Side-chain replacements in an antibody Fv against ferrous iron transport protein A

The target, ferrous iron transport protein A from Legionellales: MQAIKLVSGQCYRLVSFANTPKSYKNRLMAMGITRGVVIQVVRQAPLGCPIQIEVRGISLTLRRADIATIEWEAM

The starting Fv: VH: QVQLVESGAEVKKPGSSVKVSCKASGGTFSKRTFSWVRQAPGRGLEWMGRFNVFYETANYAQNFPGRVTITADKSTSTVYMELRSLTSDDTAVYYCARYGEQFGLDVWGQGTMVTVSS VL: AIRMTQSPSTLSASVGDRVTITCRASQTIKALLAWYQQKPGKAPKLLIYDAKKLQSGVPSRFSGSGSGTEFTLTISSLQPDDFATYYCQQLYRYAQITFGQGTRLEIK

Here is the predicted structure of the unmutated complex.
Amino acid sequence: MQAIKLVSGQCYRLVSFANTPKSYKNRLMAMGITRGVVIQVVRQAPLGCPIQIEVRGISLTLRRADIATIEWEAM
Amino acid sequence: QVQLVESGAEVKKPGSSVKVSCKASGGTFSKRTFSWVRQAPGRGLEWMGRFNVFYETANYAQNFPGRVTITADKSTSTVYMELRSLTSDDTAVYYCARYGEQFGLDVWGQGTMVTVSS
Amino acid sequence: AIRMTQSPSTLSASVGDRVTITCRASQTIKALLAWYQQKPGKAPKLLIYDAKKLQSGVPSRFSGSGSGTEFTLTISSLQPDDFATYYCQQLYRYAQITFGQGTRLEIK
């Protein structure tokens, strides 16, 4: 399954970590980014970091590489 | 225990401005997003806008064109809402609220009554 | 802006009744809907988020359902504490959040 392109200003539900490397998955889960969570993409740089999101009431800055293979459902 | 405590009631004249404060305690502040919601007497809830403290960005409801400014002060864990060019239609209780799971507003202030009269 | 319309505007019911309140969106909001309870003189209280997920501390007699444009809040057996005004809120357009006009649930 291909990861969908995240659009600034839109919300997404995390469906699956898919092929996300274990170290990235562990880091994301420690930050509260778990299966079923809804994020809002606030801003993103087209070439890399950062991706600015809101999740569980908290703002986080993520690297695009860390979430590159996550499967999202558009909300 | 997360609490939002708002500033006291205000009486204002038409044409003036009001600035309501909302002090957060018992939780994180610097990475949170807050909304302001008002309620005229006997009426429903009306969303006014939101402020993301971490990114320092705001979004405002279109029915308050140019009249609302929402800001925050990280050093005092306080969010502010300023409403300008007041009319009697702005008489309402003004609530601050915090975003939680799936963007529900899970913690609310007690409300600030603002009365606009001549 | 996405308009949220609740029905009925006022509902009279007795303790023990099953109560259903409807919220209709002017366009699809998928499942990005919350329900709030408000008692006179008090701030609103979050009941349901993501259309059907119960907020921590909310009694299990409350439930939510629906997706797209039509949503319901159900109270399976009405208690004295449940007489209040109920609001739905869409979060699909996070920069243009809107509430329904409210449903006042009063004692028959």
């Amino acid at each position: 399954m291909q990861a969908i392109k995240l659009v600034s200003g839109q919300c997404y539900r995390l469906v699956s970590f898919a092929n996300t490397p274990k170290s990235y998955k562990n880091r994301l889960m420690a930050m509260g980014i778990t299966r079923g969570v809804v994020i809002q993409v606030v801003r993103q740089a087209p070439l890399g970091c950062p991706i600015q999101i809101e999740v569980r009431g908290i703002s986080l800055t993520l690297r695009r590489a860390d979430i590159a293979t996550i499967e999202w459902e558009a909300m | 225990q997360v609490q939002l405590v708002e500033s006291g009631a205000e009486v204002k004249k038409p044409g003036s401005s009001v600035k309501v404060s909302c002090k957060a305690s018992g939780g994180t502040f610097s990475k949170r997003t807050f909304s302001w919601v008002r309620q005229a007497p006997g009426r429903g809830l009306e969303w006014m806008g939101r402020f993301n403290v971490f990114y320092e960005t705001a979004n405002y409801a279109q029915n308050f064109p140019g009249r609302v400014t929402i800001t925050a002060d990280k050093s005092t864990s306080t969010v502010y809402m300023e409403l300008r060019s007041l009319t009697s239609d702005d008489t309402a209780v003004y609530y601050c609220a915090r975003y939680g799971e799936q963007f529900g507003l899970d913690v609310w202030g007690q409300g600030t009554m603002v009365t606009v009269s001549s | 802006a996405i308009r949220m319309t609740q029905s009925p505007s006022t509902l009279s019911a007795s303790v023990g009744d099953r109560v259903t309140i409807t919220c209709r969106a002017s366009q699809t909001i998928k499942a990005l809907l919350a329900w709030y309870q408000q008692k006179p003189g008090k701030a609103p209280k979050l009941l349901i988020y993501d259309a059907k997920k119960l907020q921590s501390g909310v009694p299990s007699r409350f439930s939510g359902s629906g997706s797209g444009t039509e949503f319901t809040l159900t109270i399976s057996s009405l208690q004295p504490d449940d007489f209040a005004t109920y609001y739905c809120q869409q979060l699909y357009r996070y920069a243009q959040i809107t509430f329904g006009q409210g449903t006042r649930l009063e004692i028959k």

Numbering is sequential along each chain. Antibody residues are marked HC or LC for heavy or light chain, and unmarked residues belong to the target. All structures and binding outcomes here are computed predictions, not measurements.

The site is mostly β-strand. HC CDR1 and CDR2 meet E54 and the stretch from G57 to L60, HC CDR3 reaches R56 and the G36–Q40 strand, and the LC lies near G9, R13 and M75. Each variant is compared with the baseline, the best design so far.

HC E101→Q replaces a CDR3 glutamate that lies against R56 in a salt bridge. Predicted binding is essentially unchanged, and the baseline stays. The glutamine hydrogen-bonds to R56, so a neutral polar partner seems sufficient.

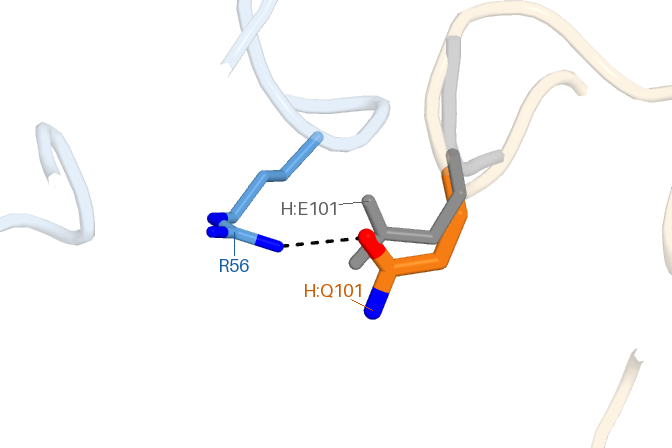
HC E101→Q beside R56, with the old side chain gray, the new one orange and target residues blue. The close-ups each come from a single predicted structure, whose polar contacts are dashed; the text follows the consensus of the predictions, so the two can differ.

LC D50→P removes the CDR2 aspartate paired with R13. The modelled interface deteriorates sharply, and no reliable pose emerges. Losing the charge pair may be responsible, though proline could also distort the loop.

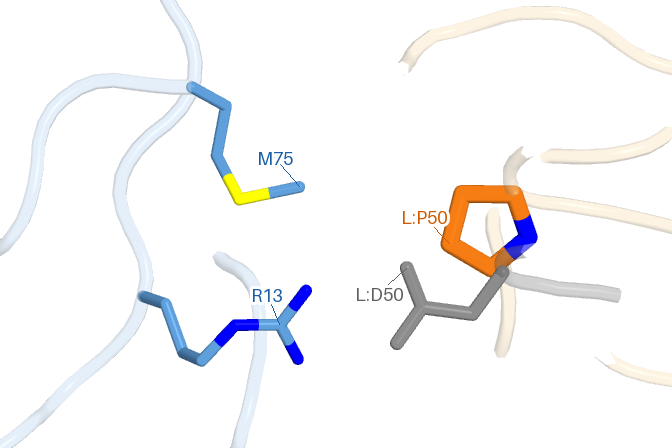
LC D50→P with R13 and M75.

LC L33→Y enlarges a CDR1 residue that has no stable contact with the target. Predicted binding is greatly improved, and this becomes the baseline. The tyrosine makes no stable contact either. Elsewhere, HC R32 gains a hydrogen bond to the G57 backbone and LC R93 meets Q10, while LC Y92 leaves M75 and LC Y94 leaves Q40. The effect is presumably indirect, perhaps through loop positioning; the contacts alone do not explain its size.

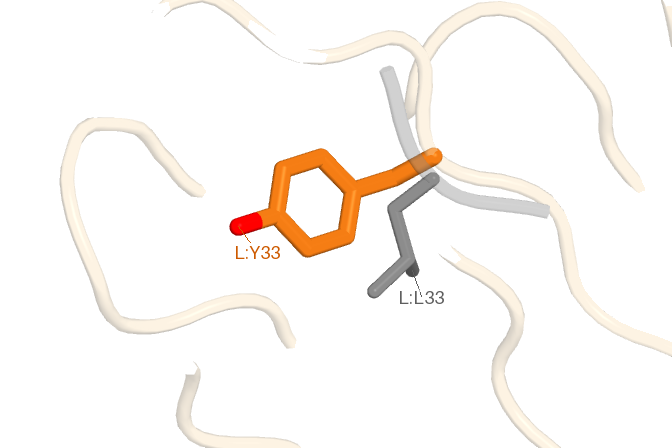
LC L33→Y, with no target residue close enough to draw.

HC G100→Q and HC E101→Q together alter the glycine that shares a backbone hydrogen bond with G57 and the glutamate paired with R56. Predicted binding is severely reduced, with no dependable pose. Since HC E101→Q was tolerated on the earlier baseline, suspicion falls on the glycine replacement.

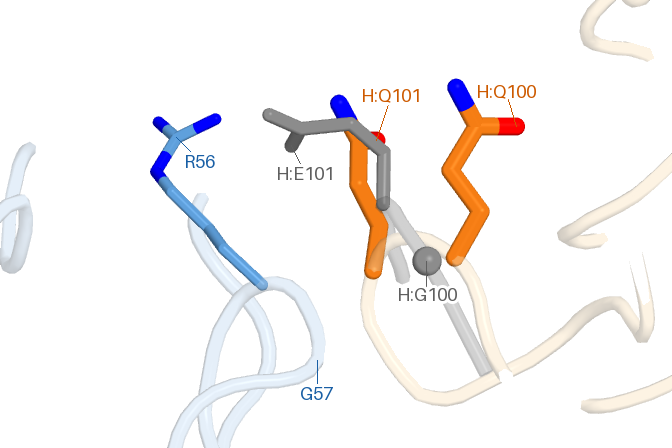
HC G100→Q and HC E101→Q with R56 and G57.

HC T33→K puts a long, charged side chain where a CDR1 threonine hydrogen-bonds to E54. The modelled interface deteriorates badly, and the Fv cannot be placed with confidence. Lysine complements glutamate in charge, but probably lacks room here, with HC R50 already engaging E54.

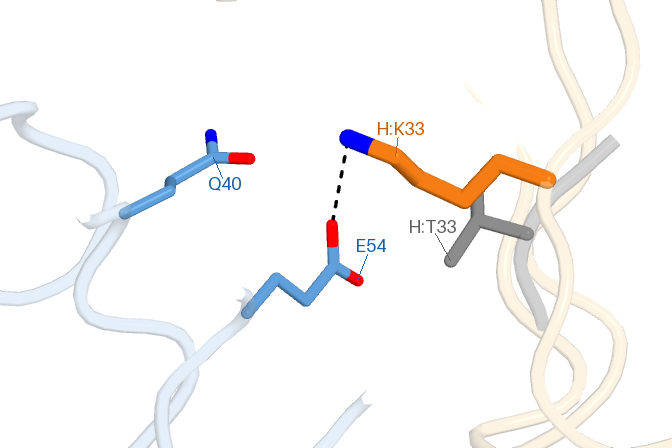
HC T33→K with Q40 and E54.

HC T33→S trims a methyl group from that same partner of E54. Predicted binding is about unchanged, so threonine stays. Serine preserves the hydrogen bond, while HC K31 gains a backbone bond to S59 and HC R32 loses its bond to G57. A small hydroxyl side chain appears to be enough.

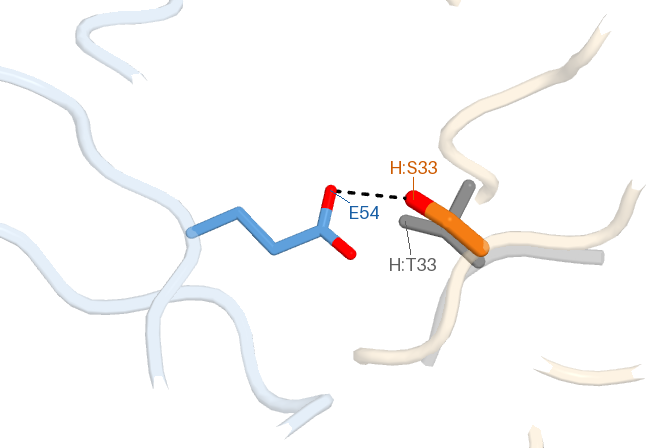
HC T33→S with E54.

HC G100→T adds a branched side chain to the glycine bonded to G57. This leaves predicted binding greatly reduced. The threonine only grazes R56 and G57, and the backbone bond is gone, suggesting that a side chain obstructs the close approach.

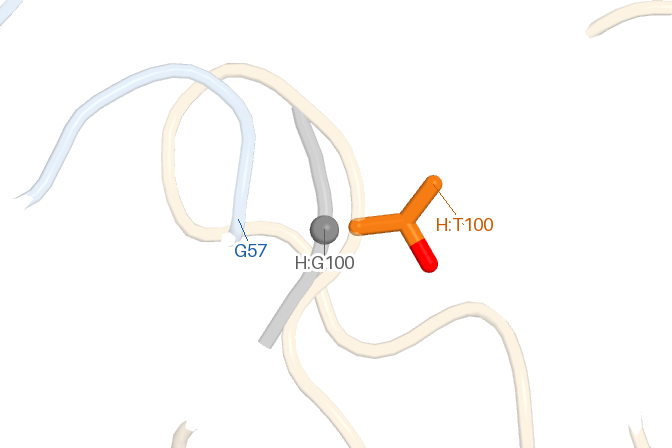
HC G100→T with G57.

HC F103→S removes the CDR3 ring resting on V38, I39, Q40 and E54. The modelled interface deteriorates markedly. Serine holds no lasting contact, probably because it is too small and polar to cover this strand surface.

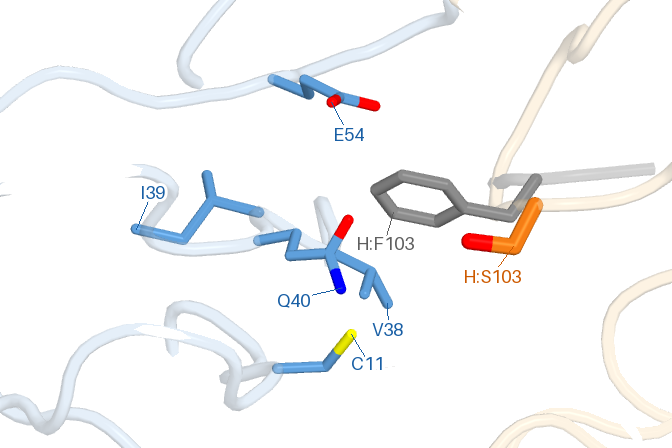
HC F103→S with C11, V38, I39, Q40 and E54.

HC R32→E reverses the charge of a CDR1 residue that touches G57 and I58 and bonds to the G57 backbone. It comes with LC Y94→W, at a CDR3 residue lying against G9 and bonded to it through the backbone. Predicted binding is sharply reduced, and the pose is uncertain. Glutamate cannot donate a side-chain hydrogen bond as arginine does, but this variant alone cannot apportion blame.

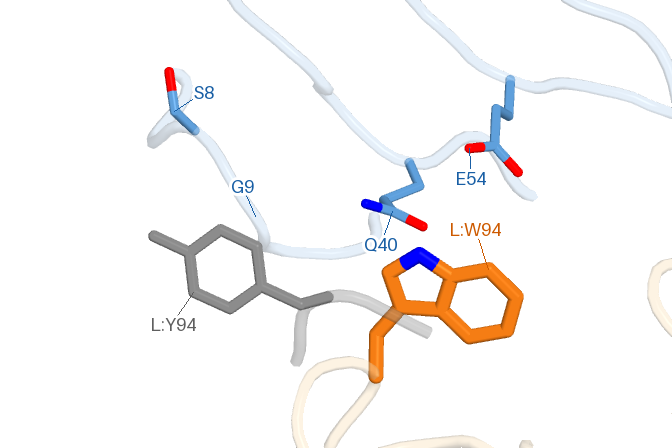
LC Y94→W with S8, G9, Q40 and E54, the variant superposed on the baseline pose.

HC R32→S shortens the same partner of G57 and I58, while HC Y99→E replaces a CDR3 tyrosine that just brushes G57. Here the modelled interface deteriorates severely, leaving no credible pose. Losing the arginine's reach may matter, as may putting a charge at the base of CDR3.

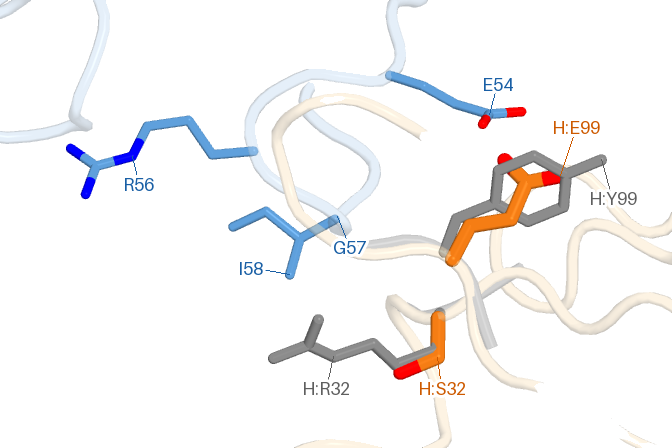
HC R32→S and HC Y99→E with E54, R56, G57 and I58, superposed on the baseline pose.

HC F103→N and LC D50→Q substitute amides for the ring over V38–Q40 and the aspartate paired with R13. Predicted binding is much reduced. The asparagine only skims C11 and V38, and the glutamine R13 and V38. Nonpolar packing and a salt bridge disappear together, so either could contribute.

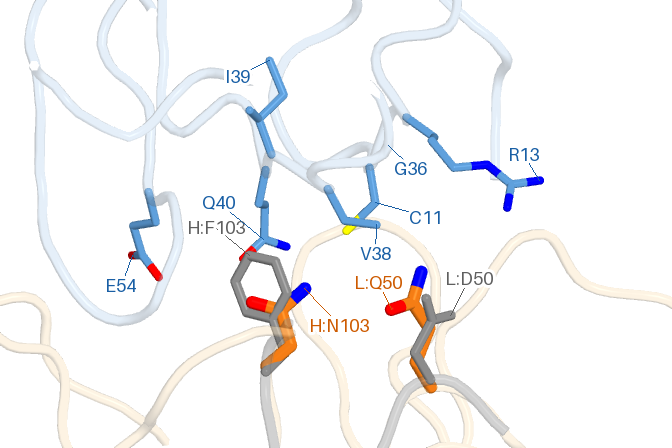
HC F103→N and LC D50→Q with C11, R13, V38, Q40 and E54.

LC Y94→W, now alone, enlarges the aromatic residue against G9. Predicted binding is effectively unchanged, and tyrosine is retained. Tryptophan keeps the backbone bond and packs against S8 and G9, while LC R93 leaves Q10. This tolerance points to HC R32→E as the likelier cause of the earlier pair's loss.

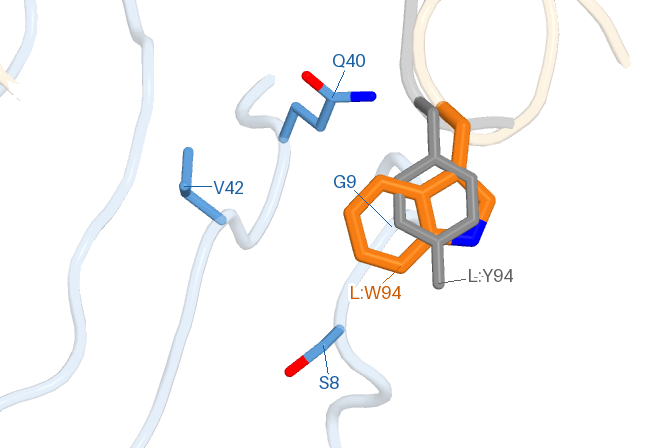
LC Y94→W with S8, G9, Q40 and V42.

HC R50→H replaces the CDR2 arginine salt-bridged to E54. The modelled interface deteriorates, though less drastically than in the preceding losses. Histidine, shorter and mostly neutral, makes no persistent contact, and HC N52 also loses its hydrogen bond to E54. The arginine may help organize the polar network around that carboxylate.

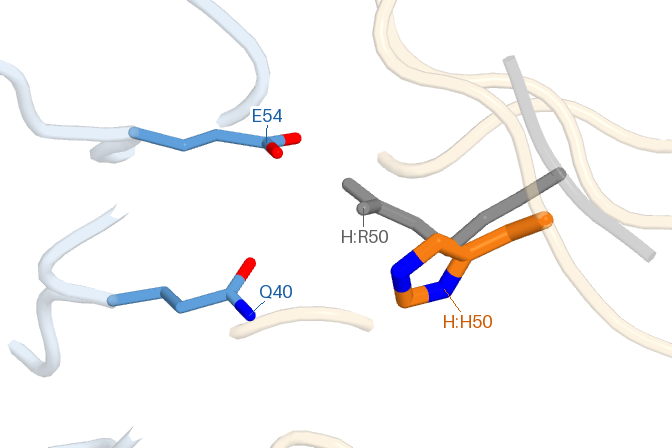
HC R50→H with Q40 and E54.

HC T33→N and HC F103→N change the hydroxyl bonded to E54 and the ring covering V38–Q40. Predicted binding is heavily reduced. HC N33 still bonds to E54, whereas HC N103 scarcely reaches V38. The missing ring is the more plausible cause, consistent with HC F103→S.

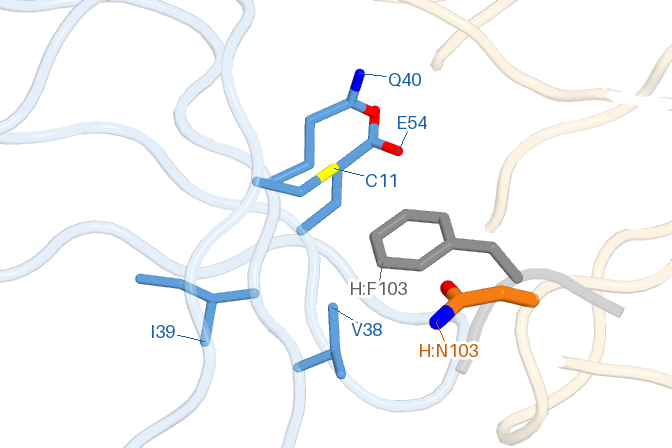
HC F103→N with C11, V38, I39, Q40 and E54.

HC Y55→L replaces a CDR2 tyrosine that lies across V42, Q52 and S59 and hydrogen-bonds to T61 and the L60 backbone. Alongside it, HC F103→H changes the ring over V38–Q40. The modelled interface deteriorates greatly, and no pose is trustworthy. Leucine lacks the hydroxyl and histidine is smaller and more polar than phenylalanine, but their effects cannot be separated.

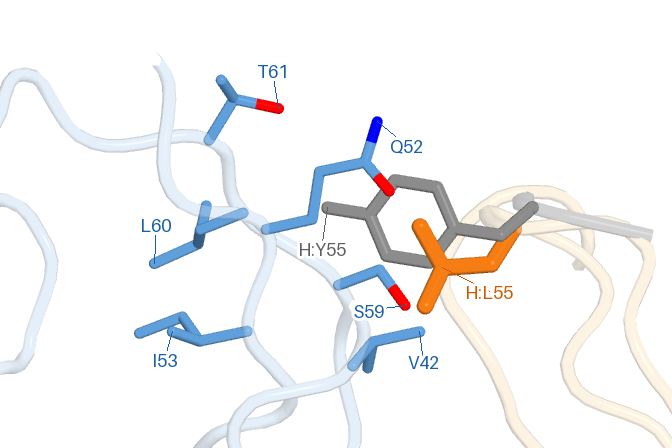
HC Y55→L with V42, Q52, S59, L60 and T61, superposed on the baseline pose.

HC G100→S gives the glycine bonded to G57 a small polar side chain. Predicted binding is reduced, though less than with threonine. The backbone bond is lost, as is that of HC R32 to G57, and HC E101 shifts from R56 toward C11, Q40 and the similarly charged E54. Even serine seems to displace the loop.

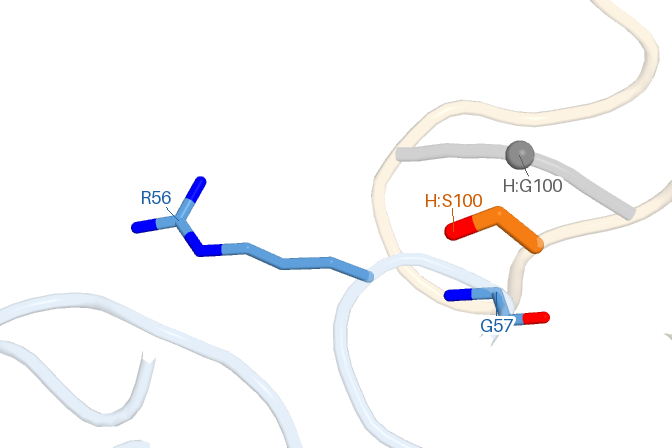
HC G100→S with R56 and G57.

HC F54→L changes a CDR2 residue resting on S59, and LC A95→M lengthens a CDR3 residue that hardly reaches Q40. The modelled interface improves, and both replacements enter the baseline. Leucine still rests on S59, methionine packs against C11 and Q40, and HC F103 now reaches C11 too, while LC R93 and LC Y94 lose their packing on Q10 and G9. Filling space beside C11 is an attractive explanation, but neither replacement was tested alone.

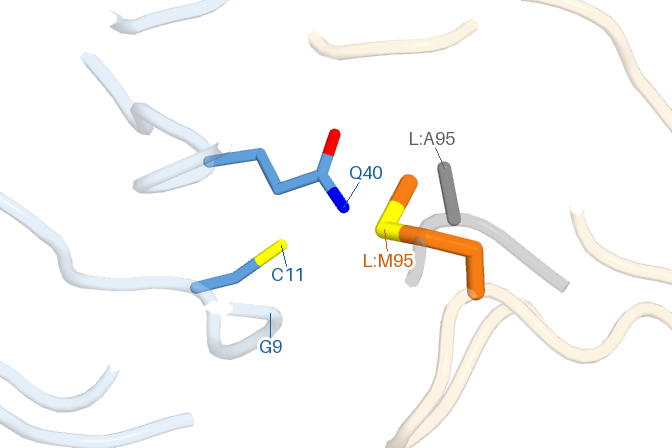
LC A95→M with G9, C11 and Q40.

The best design thus carries LC L33→Y, HC F54→L and LC A95→M. Its pose is confident, and predicted binding is greatly improved over the start.

The final Fv: VH: QVQLVESGAEVKKPGSSVKVSCKASGGTFSKRTFSWVRQAPGRGLEWMGRFNVLYETANYAQNFPGRVTITADKSTSTVYMELRSLTSDDTAVYYCARYGEQFGLDVWGQGTMVTVSS VL: AIRMTQSPSTLSASVGDRVTITCRASQTIKALYAWYQQKPGKAPKLLIYDAKKLQSGVPSRFSGSGSGTEFTLTISSLQPDDFATYYCQQLYRYMQITFGQGTRLEIK

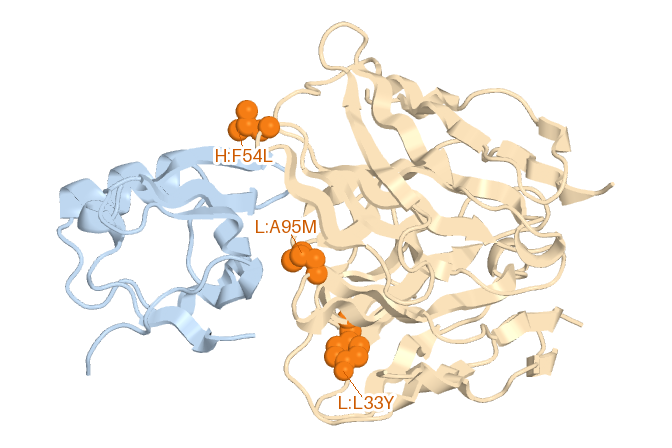
The final complex, with the target pale blue, the binder pale orange and the replaced side chains as orange spheres.

For this target, the predictions favor a large nonpolar ring at HC 103 over V38–Q40, glycine at HC 100 against G57, and a polar network around E54 built from HC R50, HC N52 and a small hydroxyl side chain at HC 33. They also favor tyrosine at LC 33, although it makes no stable target contact. Less cleanly isolated evidence supports arginine at HC 32 by G57 and I58, tyrosine at HC 55 by S59–T61, aspartate at LC 50 facing R13, and methionine at LC 95 near C11 together with leucine at HC 54. There is latitude for glutamine at HC 101 and tryptophan at LC 94. The changes to avoid, by these predictions, are adding a side chain at HC 100, making HC 103 small or polar, putting lysine at HC 33 or proline at LC 50, and removing the positive charge that HC R50 offers E54.